Researcher: The target is ribosome-binding factor A from Halorhodospira halophila: MAKDYPRSRRIAEQLRRELAEVIRDDVDDPRVGSVTISEVQVSRDLAHATVYVTVLGAEAAEAQAGIDILNKAHGFLRSQVARRIRAKRTPSLRFLHDTAFDRGARLSALIDEVAPPPADDEPSKE

The starting nanobody, numbered sequentially along its chain, is: QVQLQESGGGLVQPGGSLRLSCAASGTISRNGWMGWYRQAPGKERELVASIFGGGVTTYAESVEGRFTISRDNVKNTLYLQMNSLKPEDTAMYYCRDKKSSSWGQGTQVTVSS

This is the structural model for those sequences.
Amino acid sequence: MAKDYPRSRRIAEQLRRELAEVIRDDVDDPRVGSVTISEVQVSRDLAHATVYVTVLGAEAAEAQAGIDILNKAHGFLRSQVARRIRAKRTPSLRFLHDTAFDRGARLSALIDEVAPPPADDEPSKE
Amino acid sequence: QVQLQESGGGLVQPGGSLRLSCAASGTISRNGWMGWYRQAPGKERELVASIFGGGVTTYAESVEGRFTISRDNVKNTLYLQMNSLKPEDTAMYYCRDKKSSSWGQGTQVTVSS
């Protein structure tokens, strides 16, 4: 709920840092390329993380090929990062290509979450 | 500094199988990245298979389902099992790891009817 936002943001920031290091150190497949993690979004229950990435100098298809490799390695990456973050449970990971369109959609969703939204962020008895 | 020696290549008919070996002279990391590349005449070297992270494997689309990469950390050896070989698989095959600074001699695979 609302009090979970600080914890999920803290875990998201830890994941962003630690995943960047794990990918740099332990993912040497040249098709992955020069990955930058632009954003990590952790679900309110802290069970799932969506990791948005860009790949320096890559066309969209080439970037997606590298992202597919990261997703294939999600269990390994989760295991490596679990040893590095200060959480009782490490979220499951999925990686998405951070395109200009997808960033715009995320920005629109964040604006809706901060503004008095129609349903999910209105004050509740919970 | 790891030195790698490829072997197991040869001449085979379409549909046949070969198993390539890559013997390492130094210590290889159990979780370290290793891969198989190939270079056909007149073409750039391309990565055909890789393994890292305790068993995460990747394949080029052209060989997926037909090739299997594996390694034996006890024997310090990387393998490439190649099944259902096609003429377009004809190339010099090379193995690499993260620390390699140069290419070895490779092993020739020729698929011809």

Modeller: All structures and outcomes here are a structural model's predictions, unverified by measurement.

Researcher: The first step is F52L/K98S. The binder's Phe52, in CDR2, rests against the target's Val27, Ile69, Ala73 and Phe76. Lys98, in CDR3, touches target Asp28 and hydrogen-bonds to the Asp25 backbone. How would you characterise the impact on the bound state?

Modeller: It is predicted to be destabilised, so the starting design remains our template. The variant has no reliable placement on the target. Both side chains shrink and may lose contact, but their effects can't be separated.

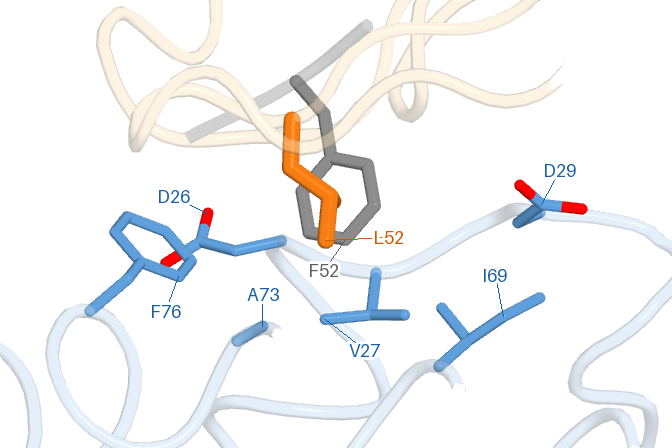
F52L, with the old side chain gray, the new one orange, and target residues including Val27, Ile69, Ala73 and Phe76 blue. Dashes in these pictures mark polar contacts in a single prediction; only those that persist from model to model count as bonds in the text.

Researcher: Val56, in CDR2, lies against target Ala73. Is binding better after V56T, or not?

Modeller: Not. It's predicted to be worse, with no dependable pose. Threonine is about valine's size, so its hydroxyl may be a poor match for alanine's nonpolar methyl group.

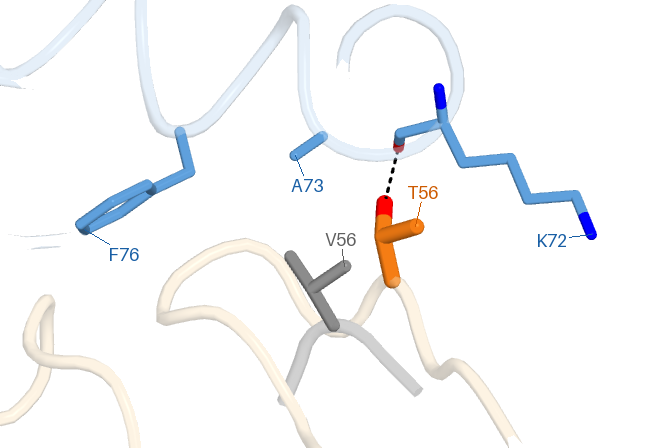
V56T beside target Lys72, Ala73 and Phe76.

Researcher: Trp33, in CDR1, leans on target Asp28 and Asp29. Tell me whether W33H affects binding.

Modeller: It seems to: predicted binding weakens. Histidine's contacts are uncertain, but its smaller, more polar ring probably covers less of this target loop.

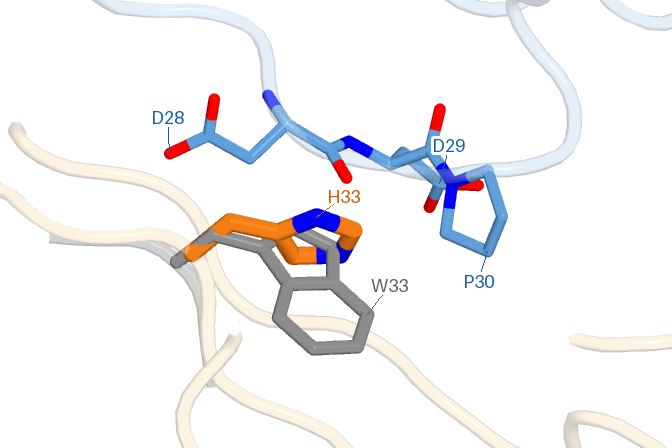
W33H overlaid on the template's pose, near target Asp28, Asp29 and Pro30.

Researcher: W33H/G53H pairs that substitution with one at CDR2's Gly53, which grazes target Phe76. Would it strengthen the grip?

Modeller: No, it weakens the modelled grip, and no clear pose emerges. W33H is already unfavorable alone, so this says little about His53.

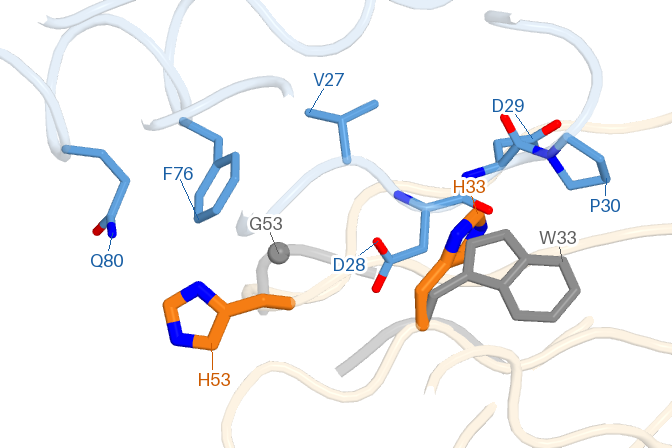
W33H/G53H overlaid on the template's pose, near target Asp28, Asp29, Phe76 and Gln80.

Researcher: S50P/F52L replaces CDR2's Ser50, hydrogen-bonded to target Asp29, and Phe52, on the target's nonpolar patch around Ala73. What's the effect on binding?

Modeller: Negative, by prediction. The new contacts are unresolved. Proline could distort the binder's strand and leucine could fit the patch poorly; either might be responsible.

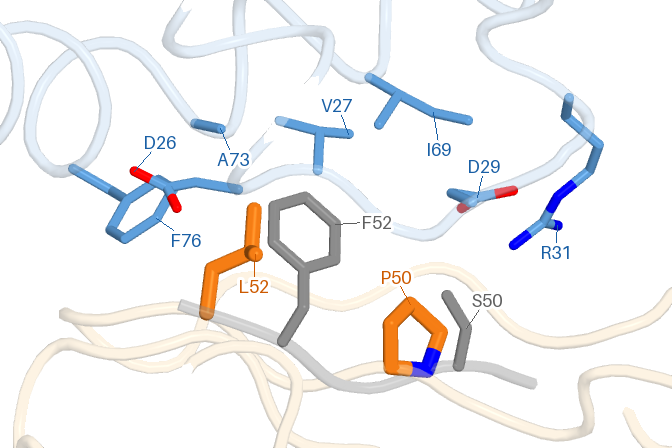
S50P/F52L with target Val27, Asp29, Ile69, Ala73 and Phe76.

Researcher: S50L/G53S changes the same serine by target Asp29 and the glycine by target Phe76. How would you characterise its impact on the bound state?

Modeller: The computed bound state is destabilised, and its geometry is unclear. Both residues grow, so crowding at either site is plausible.

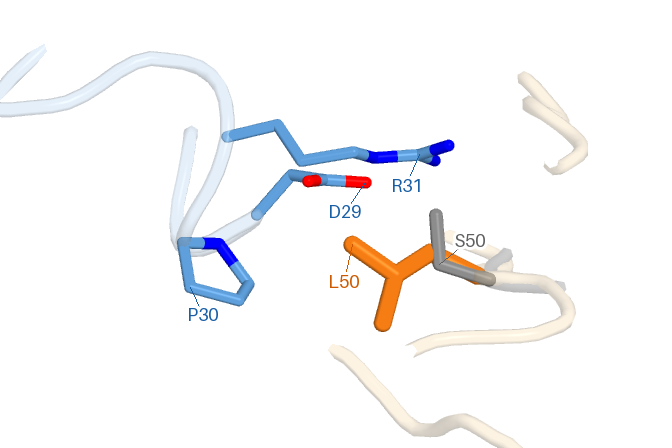
S50L overlaid on the template's pose, near target Asp29, Pro30 and Arg31.

Researcher: G53V alone puts a side chain where glycine just brushes target Phe76. Is binding better, or not?

Modeller: Not. It's expected to be worse. Valine can't be placed with confidence, but I infer that this CDR2 turn needs glycine's small size or backbone freedom.

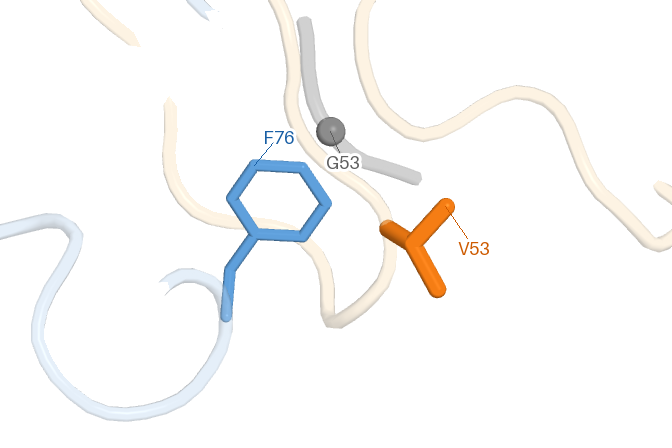
G53V beside target Phe76.

Researcher: W33Y/G53W alters the ring against target Asp28 and Asp29, along with the glycine near target Phe76. Tell me whether it affects binding.

Modeller: It seems to: modelled binding weakens, with no settled pose. Tyrosine may not reproduce tryptophan's broad surface, and Trp53 may be too bulky, though neither is tested alone.

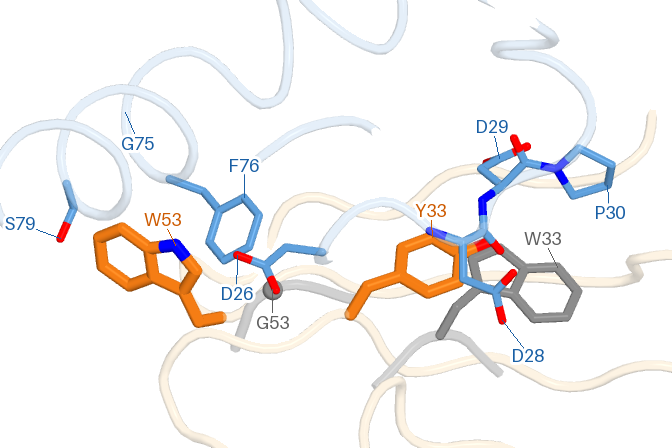
W33Y/G53W with target Asp28, Asp29, Gly75, Phe76 and Ser79.

Researcher: G53V/Y59N combines the valine near target Phe76 with a change at CDR2's Tyr59, whose backbone hydrogen-bonds to target Arg31. Would it strengthen the grip?

Modeller: No, the predicted grip weakens, and the contacts are uncertain. A backbone bond doesn't itself require tyrosine, and G53V could be enough to explain the loss.

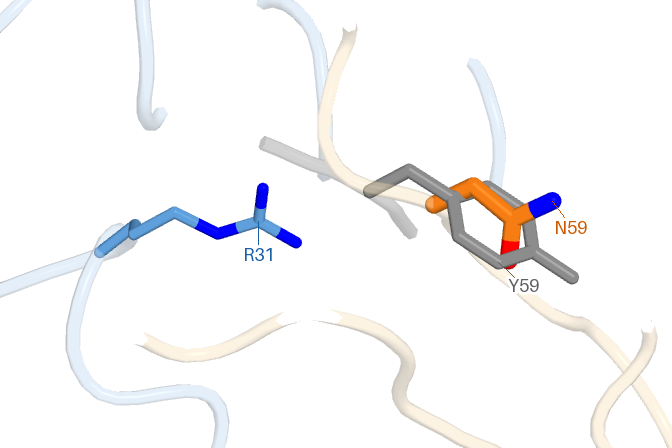
Y59N beside target Arg31.

Researcher: In N31D/F52I, the binder's Asn31, in CDR1, has no consistent target contact, while Phe52 covers target Val27, Ile69, Ala73 and Phe76. What's the effect on binding?

Modeller: Positive, and the predicted gain is large, so both substitutions enter the template. Binder Asp31 forms a salt bridge with target Arg83, and Ile52 sits against target Ala73 and Phe76. Binder Trp33 leaves target Asp29, takes up Val27 and Ile69, and hydrogen-bonds to the Asp28 backbone. The binder also loses Ser50's bond to Asp29 and Val56's contact with Ala73.

The charge pair may anchor CDR1 while the smaller isoleucine makes room for tryptophan, but this step can't divide the credit.

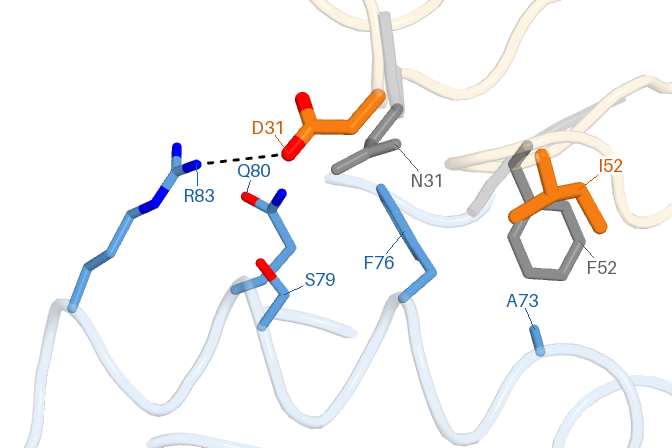
N31D/F52I, with the earlier binder overlaid on the new pose, near target Ala73, Phe76, Gln80 and Arg83.

Researcher: D31G/K98R replaces the aspartate paired with target Arg83, and Lys98, now lying along target Asp26 and Asp28. How would you characterise the impact on the bound state?

Modeller: It is strongly destabilised in the prediction, with no trustworthy pose, so the template stays. Glycine can't make the salt bridge, a likely cause, although arginine's bulkier tip at position 98 may contribute.

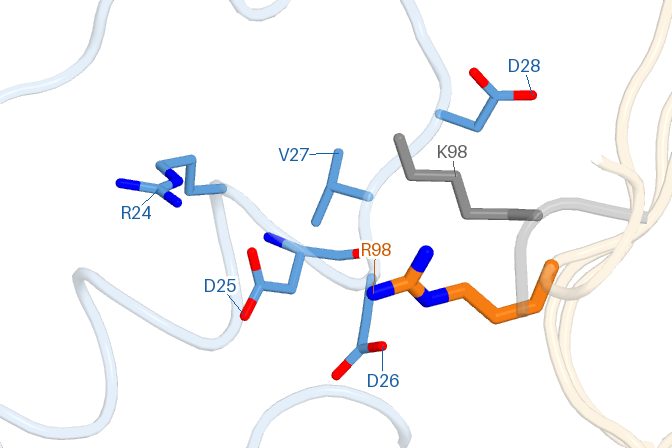
K98R overlaid on the template's pose, near target Asp25, Asp26 and Asp28.

Researcher: Gly32, in CDR1, makes only glancing contact with target Phe76. Is binding better after G32R, or not?

Modeller: Better, yes, as modelled, and Arg32 joins the template. It still only skims Phe76, but the backbone of binder Asp31 gains a hydrogen bond to target Gln80, and framework Tyr37 now meets target Asp28. Arginine's own contacts don't explain the gain; replacing a flexible glycine may steady CDR1.

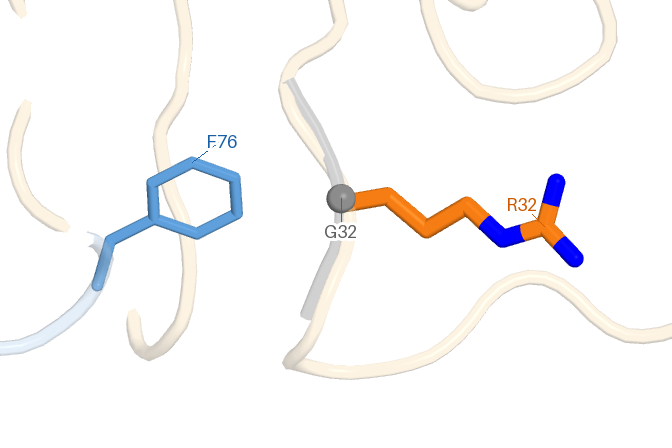
G32R beside target Phe76.

Researcher: T57Q/T58N is in CDR2. Thr57's backbone hydrogen-bonds to target Lys72, and Thr58 lightly touches target Asp29, Arg31, Ile69 and Lys72. Tell me whether it affects binding.

Modeller: It seems to: predicted binding weakens sharply, and the pair is dropped. Gln57 and Asn58 keep those contacts, and a like-charge approach between binder Lys99 and target Arg83 even disappears, so the contacts don't explain the loss. Perhaps the branched threonines support the strand's shape better.

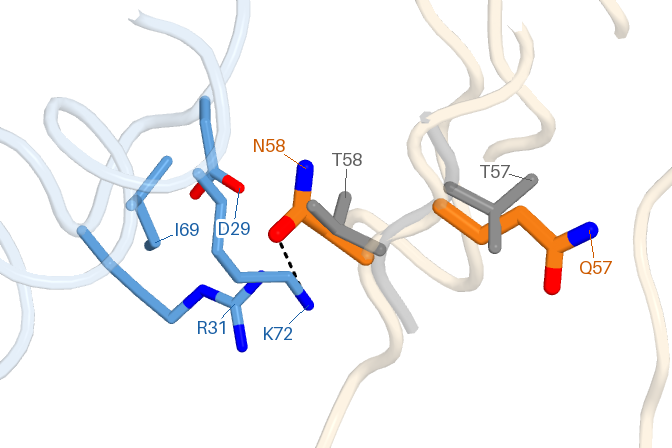
T57Q/T58N with target Asp29, Arg31, Ile69 and Lys72.

Researcher: G53R/Y59I changes the glycine at the edge of target Phe76 and the tyrosine whose backbone bonds to target Arg31. Would it strengthen the grip?

Modeller: No, the expected grip is far weaker, with no convincing placement. Arginine may crowd the turn, consistent with the other Gly53 replacements, but Ile59 could share the blame.

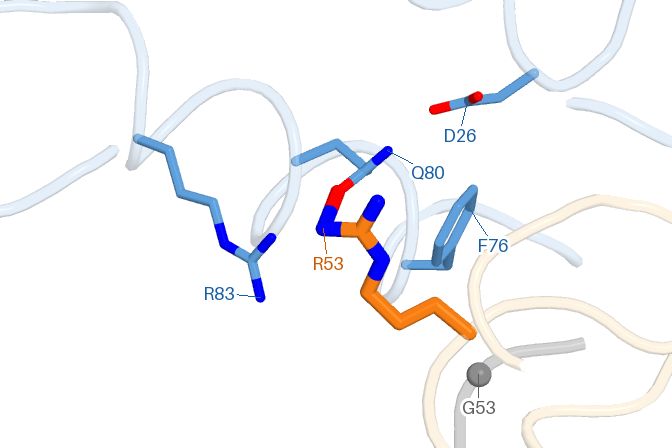
G53R with target Asp26, Phe76, Gln80 and Arg83.

Researcher: Binder Trp33 now nestles among target Val27, Asp28, Ile69, Ala73 and Phe76, hydrogen-bonding to the Asp28 backbone. What's the effect of W33F on binding?

Modeller: Negative, by a large predicted margin. The new contacts are undefined, but phenylalanine is smaller and lacks the ring NH that donates a hydrogen bond. Being aromatic is apparently not enough here.

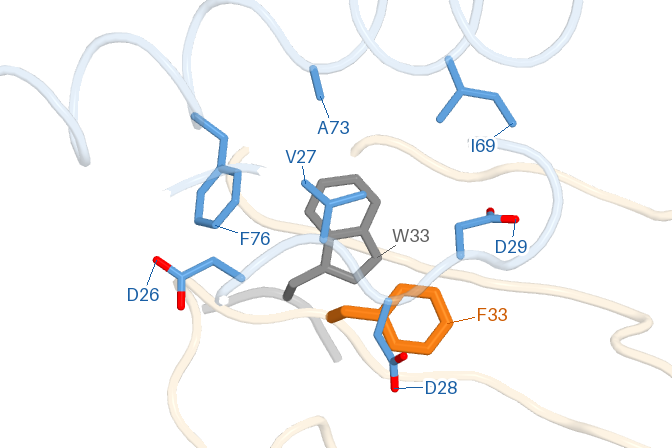
W33F among target Val27, Asp28, Ile69, Ala73 and Phe76.

Researcher: W33F/S50V replaces that same tryptophan together with Ser50, now only just reaching target Asp28. How would you characterise the impact on the bound state?

Modeller: It is predicted to be greatly destabilised, again without a reliable pose. Valine's added nonpolar bulk doesn't appear to make up for the missing tryptophan.

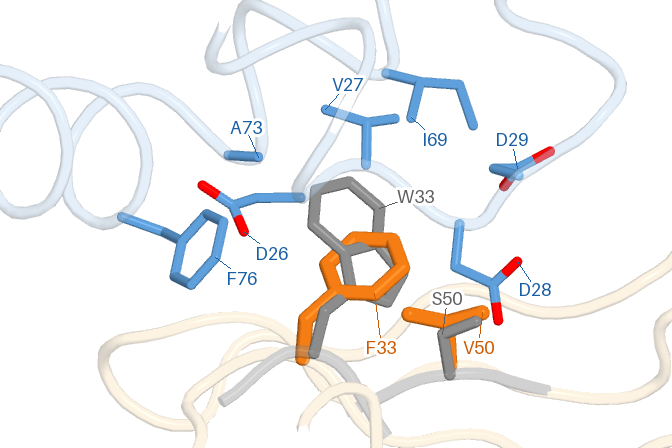
W33F/S50V overlaid on the template's pose, near target Val27, Asp28, Asp29, Ile69 and Phe76.

Researcher: Binder Asp31 lies against target Arg83 in a salt bridge, and its backbone bonds to target Gln80. Is binding better after D31N, or not?

Modeller: Not. It's computed to be far worse, and the pose becomes uncertain. Asparagine has nearly the same shape without the charge, so this single substitution points to the salt bridge as a major contributor.

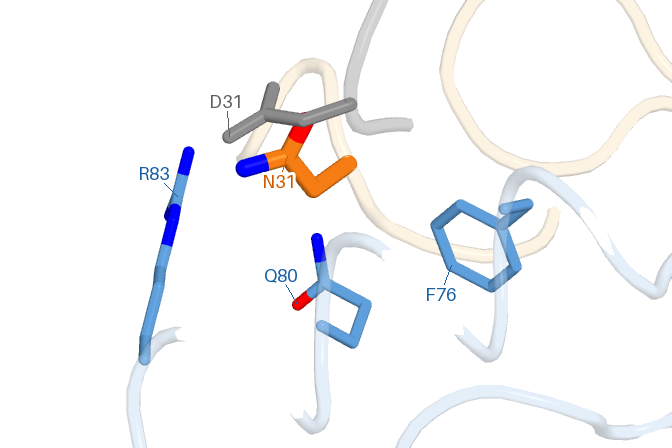
D31N beside target Phe76, Gln80 and Arg83.

Researcher: Which design comes out best overall?

Modeller: The template carrying N31D/G32R/F52I, which has a confidently modelled interface and is predicted to bind far better than the start: QVQLQESGGGLVQPGGSLRLSCAASGTISRDRWMGWYRQAPGKERELVASIIGGGVTTYAESVEGRFTISRDNVKNTLYLQMNSLKPEDTAMYYCRDKKSSSWGQGTQVTVSS

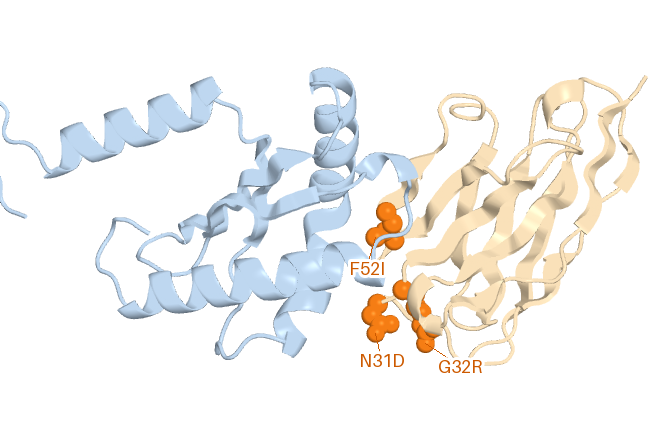
The whole final complex, with the target pale blue, the binder pale orange and the N31D/G32R/F52I side chains as orange spheres.

Researcher: What does this target want from a binder?

Modeller: The predictions favor a negative charge at binder position 31, facing target Arg83, and tryptophan at 33, which covers the target's nonpolar Val27, Ile69, Ala73 and Phe76 while bonding to the Asp28 backbone. Between them, arginine at 32 does better than glycine, probably indirectly. Isoleucine at 52 shares the nonpolar patch, though its benefit is never isolated.

Around that core, the favored design meets the target's acidic loop with a salt bridge from binder Arg96 and a hydrogen bond from Tyr37, both to Asp28. Binder Lys98 lies along target residues 26 to 28, and Leu47 rests on Asp29 and Pro30. The binder's backbone at 57 and 59 bonds to target Lys72 and Arg31, respectively.

The predictions argue against neutralising binder position 31, using smaller rings at 33, putting polar threonine in place of Val56, or exchanging the threonines at 57 and 58 together for amides. They also favor keeping Gly53, since every variant replacing it fares worse, although only valine is tried there alone.